# Side-chain changes in a nanobody against a SnoaL-like protein

The surface of interest is a mostly helical patch near the N-terminus of a SnoaL-like domain-containing protein from Actinomycetes. All structures and binding outcomes described here are computational estimates, and none has been measured.

Target sequence: MNENNKAVRNKELVLHGFTRFAAGDIDVLRTLLAKDFVEHSPGNPSGREAFIAYIAESPVARARLDLKRVVADDEHVMMHYHMTTDDDPRGIAVVDIWRVVDGEIVEHWDVVQPVPEDSQIPHGMF

Starting nanobody (VHH): QVQLVESGGGLVQAGGSLRLSCAASGFTDEITGTHWYRQAPGKEREWVAAILSLDGDTHYADSVKGRFTISRDNAKNTVYLQMNSLKPEDTAVYYCNVRVLGSSGRYKQYWGQGTQVTVSA

Folding the sequences together gives this model.
Amino acid sequence: MNENNKAVRNKELVLHGFTRFAAGDIDVLRTLLAKDFVEHSPGNPSGREAFIAYIAESPVARARLDLKRVVADDEHVMMHYHMTTDDDPRGIAVVDIWRVVDGEIVEHWDVVQPVPEDSQIPHGMF
Amino acid sequence: QVQLVESGGGLVQAGGSLRLSCAASGFTDEITGTHWYRQAPGKEREWVAAILSLDGDTHYADSVKGRFTISRDNAKNTVYLQMNSLKPEDTAVYYCNVRVLGSSGRYKQYWGQGTQVTVSA
């Protein structure tokens, strides 16, 4: 009865991919994404190869990604992290939402919020 | 060659404890997680617990939560399942399952031979 651990296996897959990507291995996406991968994030193309080509030139491919939280169920994995670059050290808060079917990442959404000045976040942003 | 060796099973009275071990060797692909499953006679194999390699986070089936603890010793490449407050319902063959993400992007699973746990009333 594998169904009782599907959320754990989904988290396992996506977390591993995140770590390799954050270490500069962008090609990990080719091993994880379905060929007809569907993207909902504004401006990002759908399709595994188009998505990878686009992401490789995007700030996220060169950013420091500091993972804060991961939540998963039988279909989705949600990752909450702080993204920073040398040009934007305050950075942004990101939630990525990945849909996983049969061990493949098939779909993606995200939510992005710039990190404001400390006075606006008395308990921090994370 | 890849090997998974379980040990630590045995016969124990209800309320007792056992510690299972899963020693892994020969893996060249990156391990993503180690899982324990169990199978009682006449029943389907069921998932029990997992420890994820990335963050060391642990997960448990509802039936064992609070009684079982999974842990890892990286120096020995061994994962443990501490089983406390054992019940007759825990009687089963316990299997270690290791998942790896191969270079082709497909998960491969490896199973141990299993170790018997018998809990008497």

Residues are numbered sequentially along each chain, not by an antibody scheme. Each mutant is built on the working design, the best so far, and compared with it. The first working design is the starting nanobody, which the model cannot place reliably on the target.

## 1. D57Y

D57Y, in CDR2, is predicted to loosen the binder's hold on the target. An aromatic ring replaces a negative charge, but neither version has a dependable pose, so contacts cannot explain the difference. D57 stays.

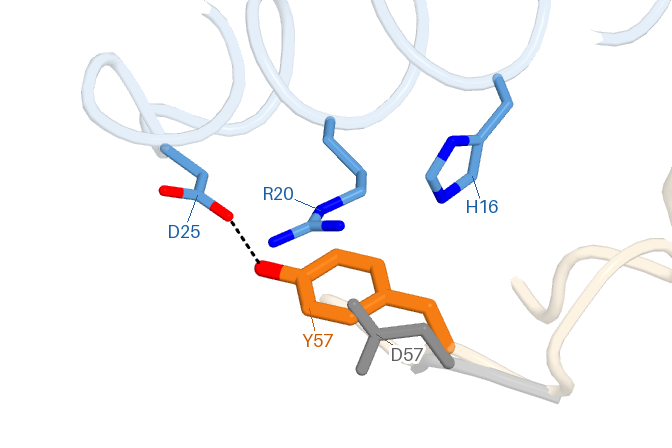
D57Y near target H16, R20 and D25, with the old binder laid onto the new pose; in close-ups the old side chain is gray, the new one orange and target residues blue. Throughout, dashed lines are the polar contacts of just the one model drawn; the discussion ignores those that don't recur across predictions.

## 2. A50G and L54F

The mutant with A50G and L54F, both in CDR2, is expected to lose affinity. One change removes a methyl group and the other enlarges a hydrophobic side chain. The pose remains uncertain, and neither change can be singled out. Both are dropped.

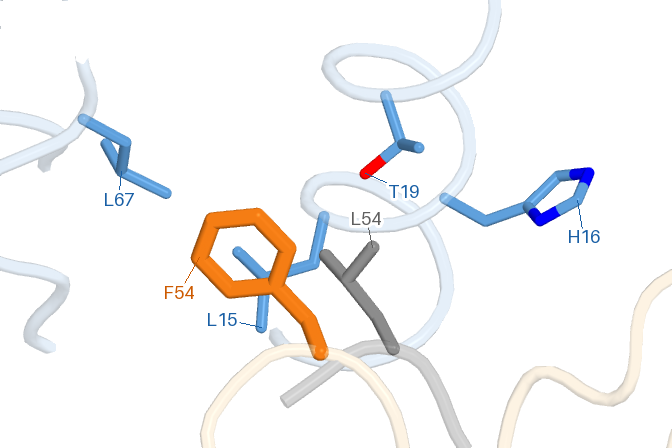
L54F with target L15, H16, T19 and L67.

## 3. R99F

With R99F in CDR3, the binder gains a great deal of predicted affinity. The complex now has a credible pose, in which F99 rests against target R9. The original arginine may have been repelled by this positive residue, whereas a neutral ring can lie along it. This mutant becomes the working design.

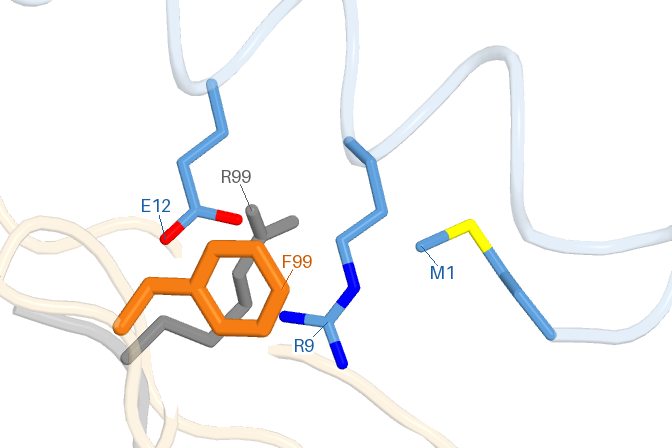
R99F with target M1, R9 and E12.

## 4. L54A and G102L

Judged against the working design, the modelled hold is firmer with L54A in CDR2 and G102L in CDR3. Binder L54 lies against target L15 and T19. Alanine keeps only the L15 contact, and the neighboring binder residue D55 now also reaches L15. Position 102 has no persistent target contact as either glycine or leucine.

The smaller residue at 54 may let CDR2 settle closer, but the effects of the changes cannot be separated. Both are carried forward.

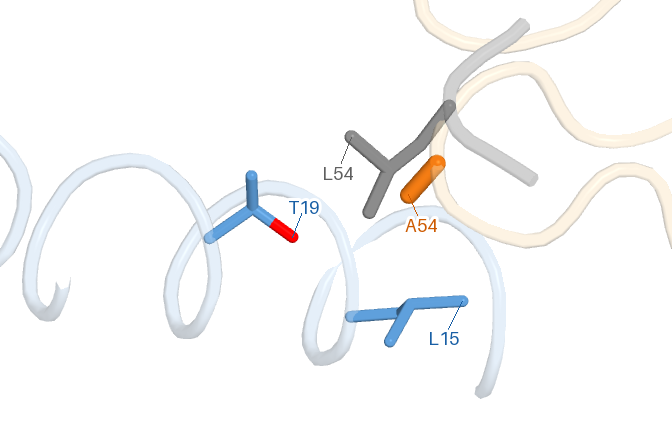
L54A with target L15 and T19.

## 5. V100T and Q109E

The CDR3 pair V100T and Q109E is expected to cost much of the affinity. Position 100 makes no lasting target contact in either form, and position 109 only grazes target R9, even with a complementary charge.

The losses lie elsewhere. Hydrogen bonds from binder E30 to target H16 and from binder Y37 to target R9 disappear, as does the packing of binder L101 on target T31. An altered CDR3 shape could be responsible, through either change. Neither is kept.

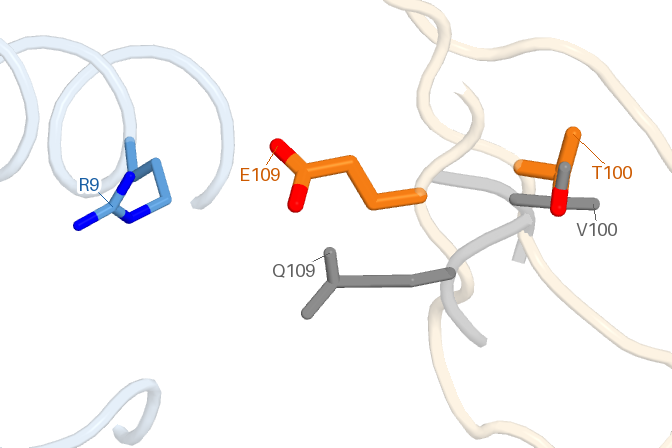
Q109E and V100T with target R9.

## 6. D55N and Y107F

With D55N in CDR2 and Y107F in CDR3, predicted affinity falls sharply. In the working design, D55 forms a salt bridge with target K11 and touches L15, while Y107 sits against target L13 and L32 and hydrogen-bonds to H16.

The mutant lacks both the charge and the hydroxyl, and it has no reliable pose. Either polar interaction may matter, although the pair does not show which. D55 and Y107 remain.

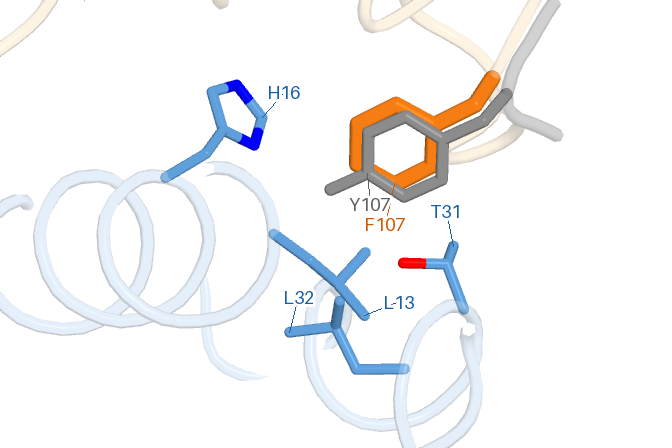
Y107F with target L13, H16, T31 and L32, the mutant laid onto the earlier design's pose.

## 7. T32V

T32V, in CDR1, gives a firmer computed hold on the target. Threonine hydrogen-bonds to target E12 and packs against E12 and H16. Valine, of nearly the same shape, gives up the bond but keeps the packing.

Nearby, binder H35 gains packing on target E12, binder F99 shifts from target R9 to E12, and binder Q109 gains a hydrogen bond to R9. Fit therefore seems to matter more at position 32 than the hydroxyl does. V32 joins the working design.

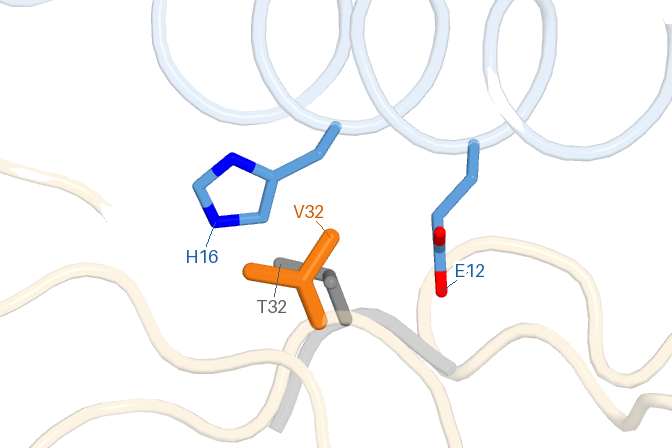
T32V with target E12 and H16.

## 8. E30Y

The CDR1 mutant E30Y is expected to lose affinity by a wide margin. Glutamate packs against and hydrogen-bonds to target H16, and forms a salt bridge with target R20. Tyrosine retains only the H16 packing.

Binder F99 regains contact with target R9, but binder H35 and W47 lose their packing on target E12 and N4, respectively, and the salt bridge from binder D55 to target K11 breaks. The carboxylate probably anchors this end of the interface, and E30 is retained.

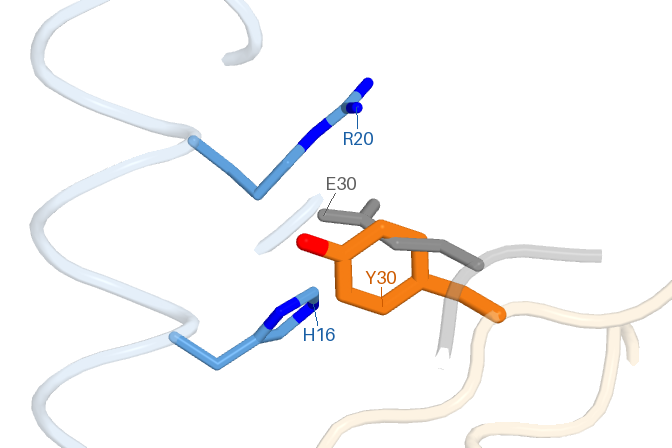
E30Y with target H16 and R20.

## 9. F99I

With F99I in CDR3, the binder loses predicted affinity. Phenylalanine lies against target E12, whereas isoleucine contacts R9 instead. The position stays hydrophobic, so shape is the likely cause: isoleucine branches next to the backbone and may fit this space less well. The working design keeps F99.

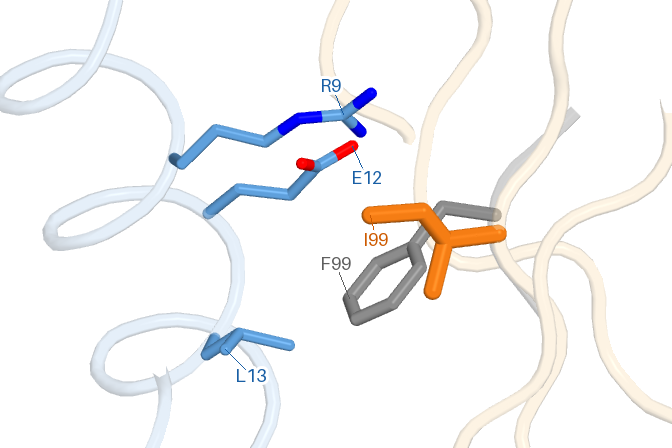
F99I with target R9, E12 and L13.

## 10. L52F and L101Q

Combining L52F in CDR2 with L101Q in CDR3 makes the modelled hold far looser. Binder L52 rests on target K11 and E12, and binder L101 on target H16 and T31. The mutant cannot be placed with confidence. A ring may crowd the first site, or a polar amide may suit the second poorly. Both leucines stay.

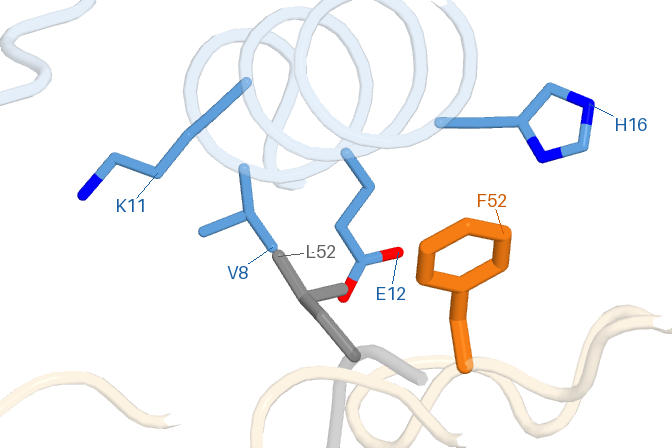
L52F with target V8, K11, E12 and H16.

## 11. H59G and Y107K

H59G in CDR2 together with Y107K in CDR3 is expected to reduce affinity greatly. H59 packs against target V8, which glycine hardly reaches. Y107 at this stage lies on target L13 and T31 and hydrogen-bonds to T31, while lysine offers only a bond to the T31 backbone.

Binder E30 also loses its hydrogen bond to target H16, and target E12 loses its bond to the binder's G33 backbone and its packing with binder H35. Removing the rings plausibly loosens the whole fit, though their separate shares are unknown. Both changes are discarded.

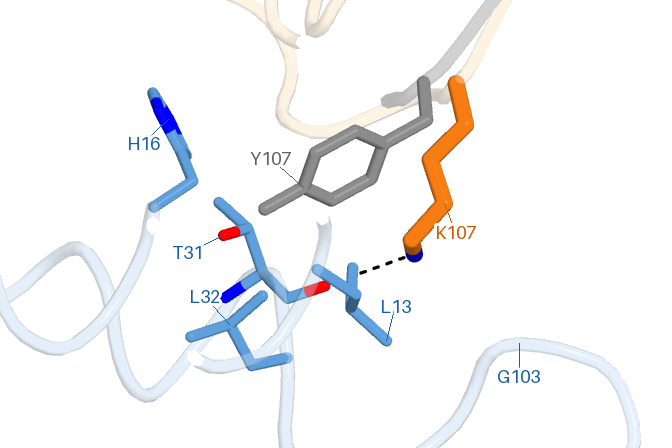
Y107K with target L13, H16, T31, L32 and G103.

## 12. D55Y and N97W

With D55Y in CDR2 and N97W in CDR3, the binder loses much of its predicted affinity. D55 pairs with target K11 and touches L15, and N97 hydrogen-bonds to target R9. Large aromatics replace these small polar partners of basic residues, and no dependable pose remains. Lost polar bonds or crowding at either site could account for this. The working design is unchanged.

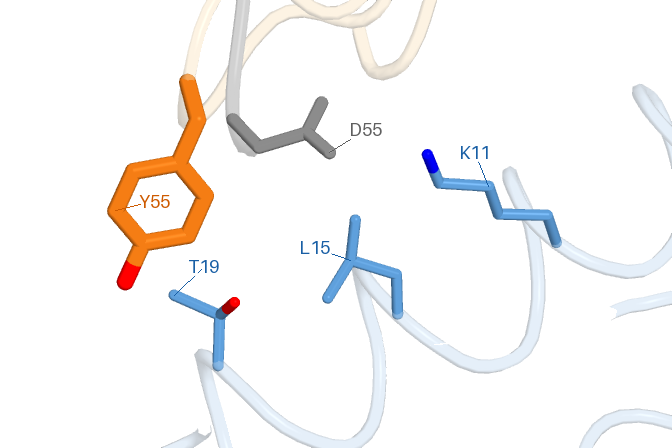
D55Y with target K11, L15 and T19, the mutant laid onto the earlier design's pose.

## 13. G33L

Against the working design, the computed hold of the CDR1 mutant G33L is much looser. Glycine hydrogen-bonds through its backbone to target E12. Leucine instead contacts target L15 and H16, with the binder in a different pose. The close backbone approach probably leaves no room for such a side chain. G33 stays.

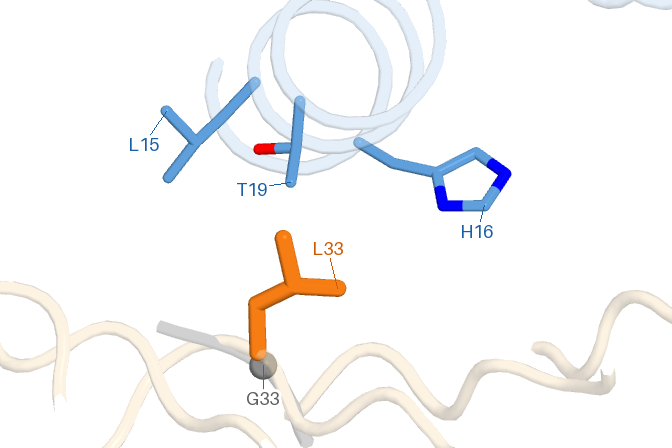
G33L with target L15, H16 and T19, the old binder laid onto the new pose.

## 14. H35Q and G105Y

The mutant with H35Q in CDR1 and G105Y in CDR3 is expected to lose a great deal of affinity. H35 both packs against and hydrogen-bonds to target R9 and E12, while G105 only brushes target T31. The mutant's placement is uncertain. Flexible glutamine may fail to reproduce the ring's geometry, but tyrosine could also distort CDR3. Neither is adopted.

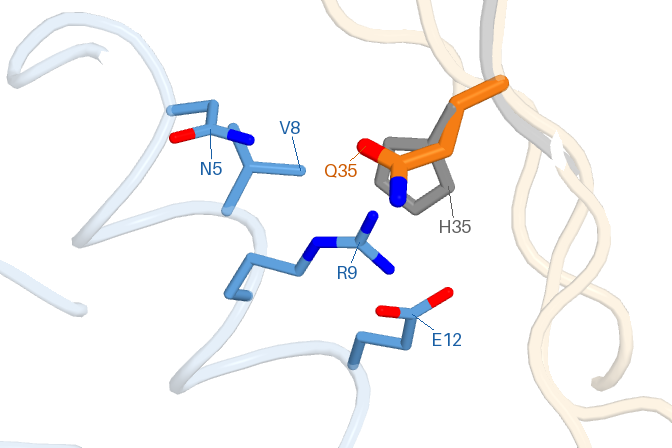
H35Q with target N5, V8, R9 and E12, the mutant laid onto the earlier design's pose.

## 15. F99L

With F99L in CDR3, the binder gains predicted affinity. Leucine keeps the packing on target E12, and binder H59 gains a hydrogen bond to target K11.

Position 99 evidently does not need a ring. Like phenylalanine, and unlike isoleucine, leucine branches one carbon further from the backbone, and its smaller bulk may allow closer seating. L99 enters the working design.

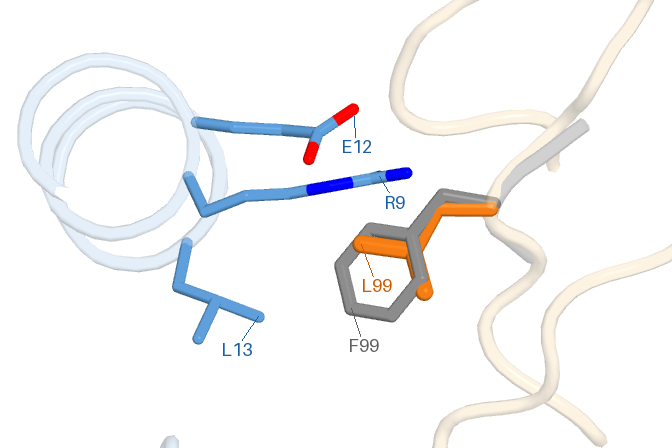
F99L with target R9, E12 and L13.

## 16. V32R

V32R, in CDR1, leaves the modelled hold far looser. Valine fits against target E12 and H16, whereas the arginine mutant has no trustworthy pose. Arginine could in principle pair with E12, but it is probably too long for a site that accommodates threonine and valine. V32 is kept.

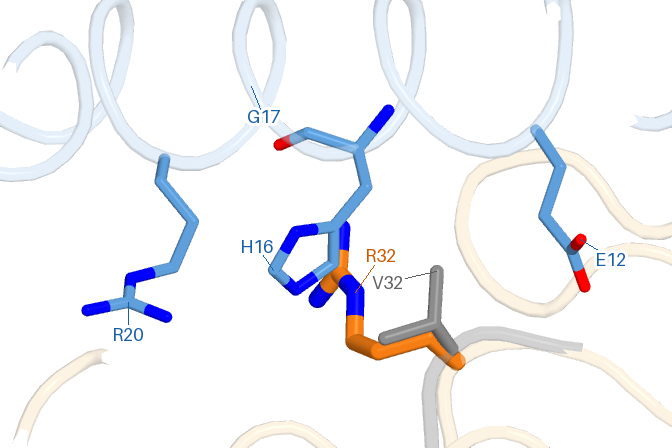
V32R with target E12, H16, G17 and R20, the mutant laid onto the earlier design's pose.

## 17. L52K

The CDR2 mutant L52K is expected to lose affinity heavily. Leucine lies against target K11 and E12, and with lysine the model no longer finds a convincing pose. Although both target residues are charged, their hydrocarbon stems offer a nonpolar surface. Lysine probably covers it less well and brings a like charge close to K11. L52 remains.

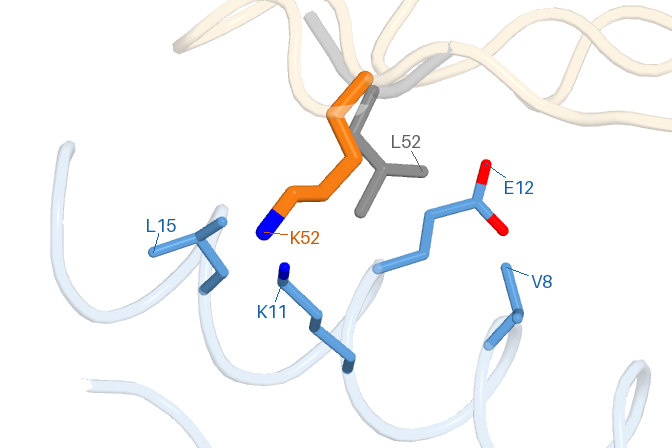
L52K with target V8, K11, E12 and L15, the mutant laid onto the earlier design's pose.

## The best design

The best design is mutant 15, which differs from the start by T32V, L54A, R99L and G102L. Its interface is modelled with confidence, and its predicted binding is far stronger than that of the starting nanobody.

Final sequence: QVQLVESGGGLVQAGGSLRLSCAASGFTDEIVGTHWYRQAPGKEREWVAAILSADGDTHYADSVKGRFTISRDNAKNTVYLQMNSLKPEDTAVYYCNVLVLLSSGRYKQYWGQGTQVTVSA

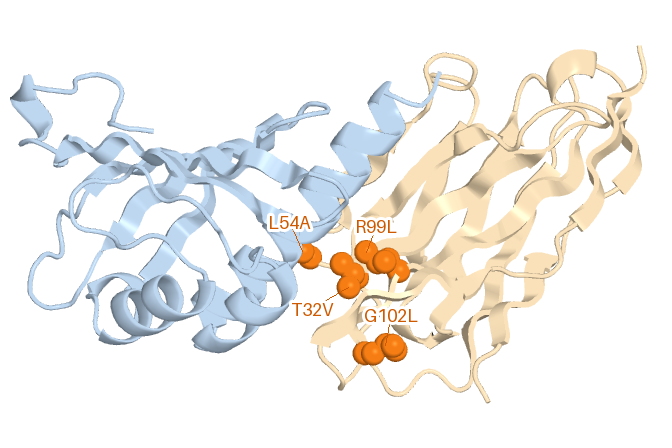
The whole final complex, with the target pale blue, the binder pale orange and the side chains that differ from the start as orange spheres.

## What the predictions favor

The predictions favor compact nonpolar side chains around target E12: valine at binder position 32 and leucine at 52 and 99. Glycine at 33 lets the backbone bond to E12, and H35 spans target R9 and E12.

The target's basic residues are met by acidic or polar partners. Binder E30 pairs with target R20 and also bonds to H16. Binder D55, D57 and H59 engage target K11, while binder Y37, N97 and Q109 hydrogen-bond to target R9.

Further packing comes from binder W47 on target N4, N5 and V8, binder A54 on target L15, binder L101 on target H16 and T31, and binder Y107 on target L13, T31 and L32. Apart from W47 and Y37, which are never varied, many of these residues are changed only in pairs, so their individual importance is less certain.

The predictions disfavor positive charge at binder positions 32, 52 and 99, isoleucine at 99, a bulky side chain at 33, and an aromatic in place of the acid at 30. Overall, they favor close shape matching along the target helix, with the charge pairs around it preserved.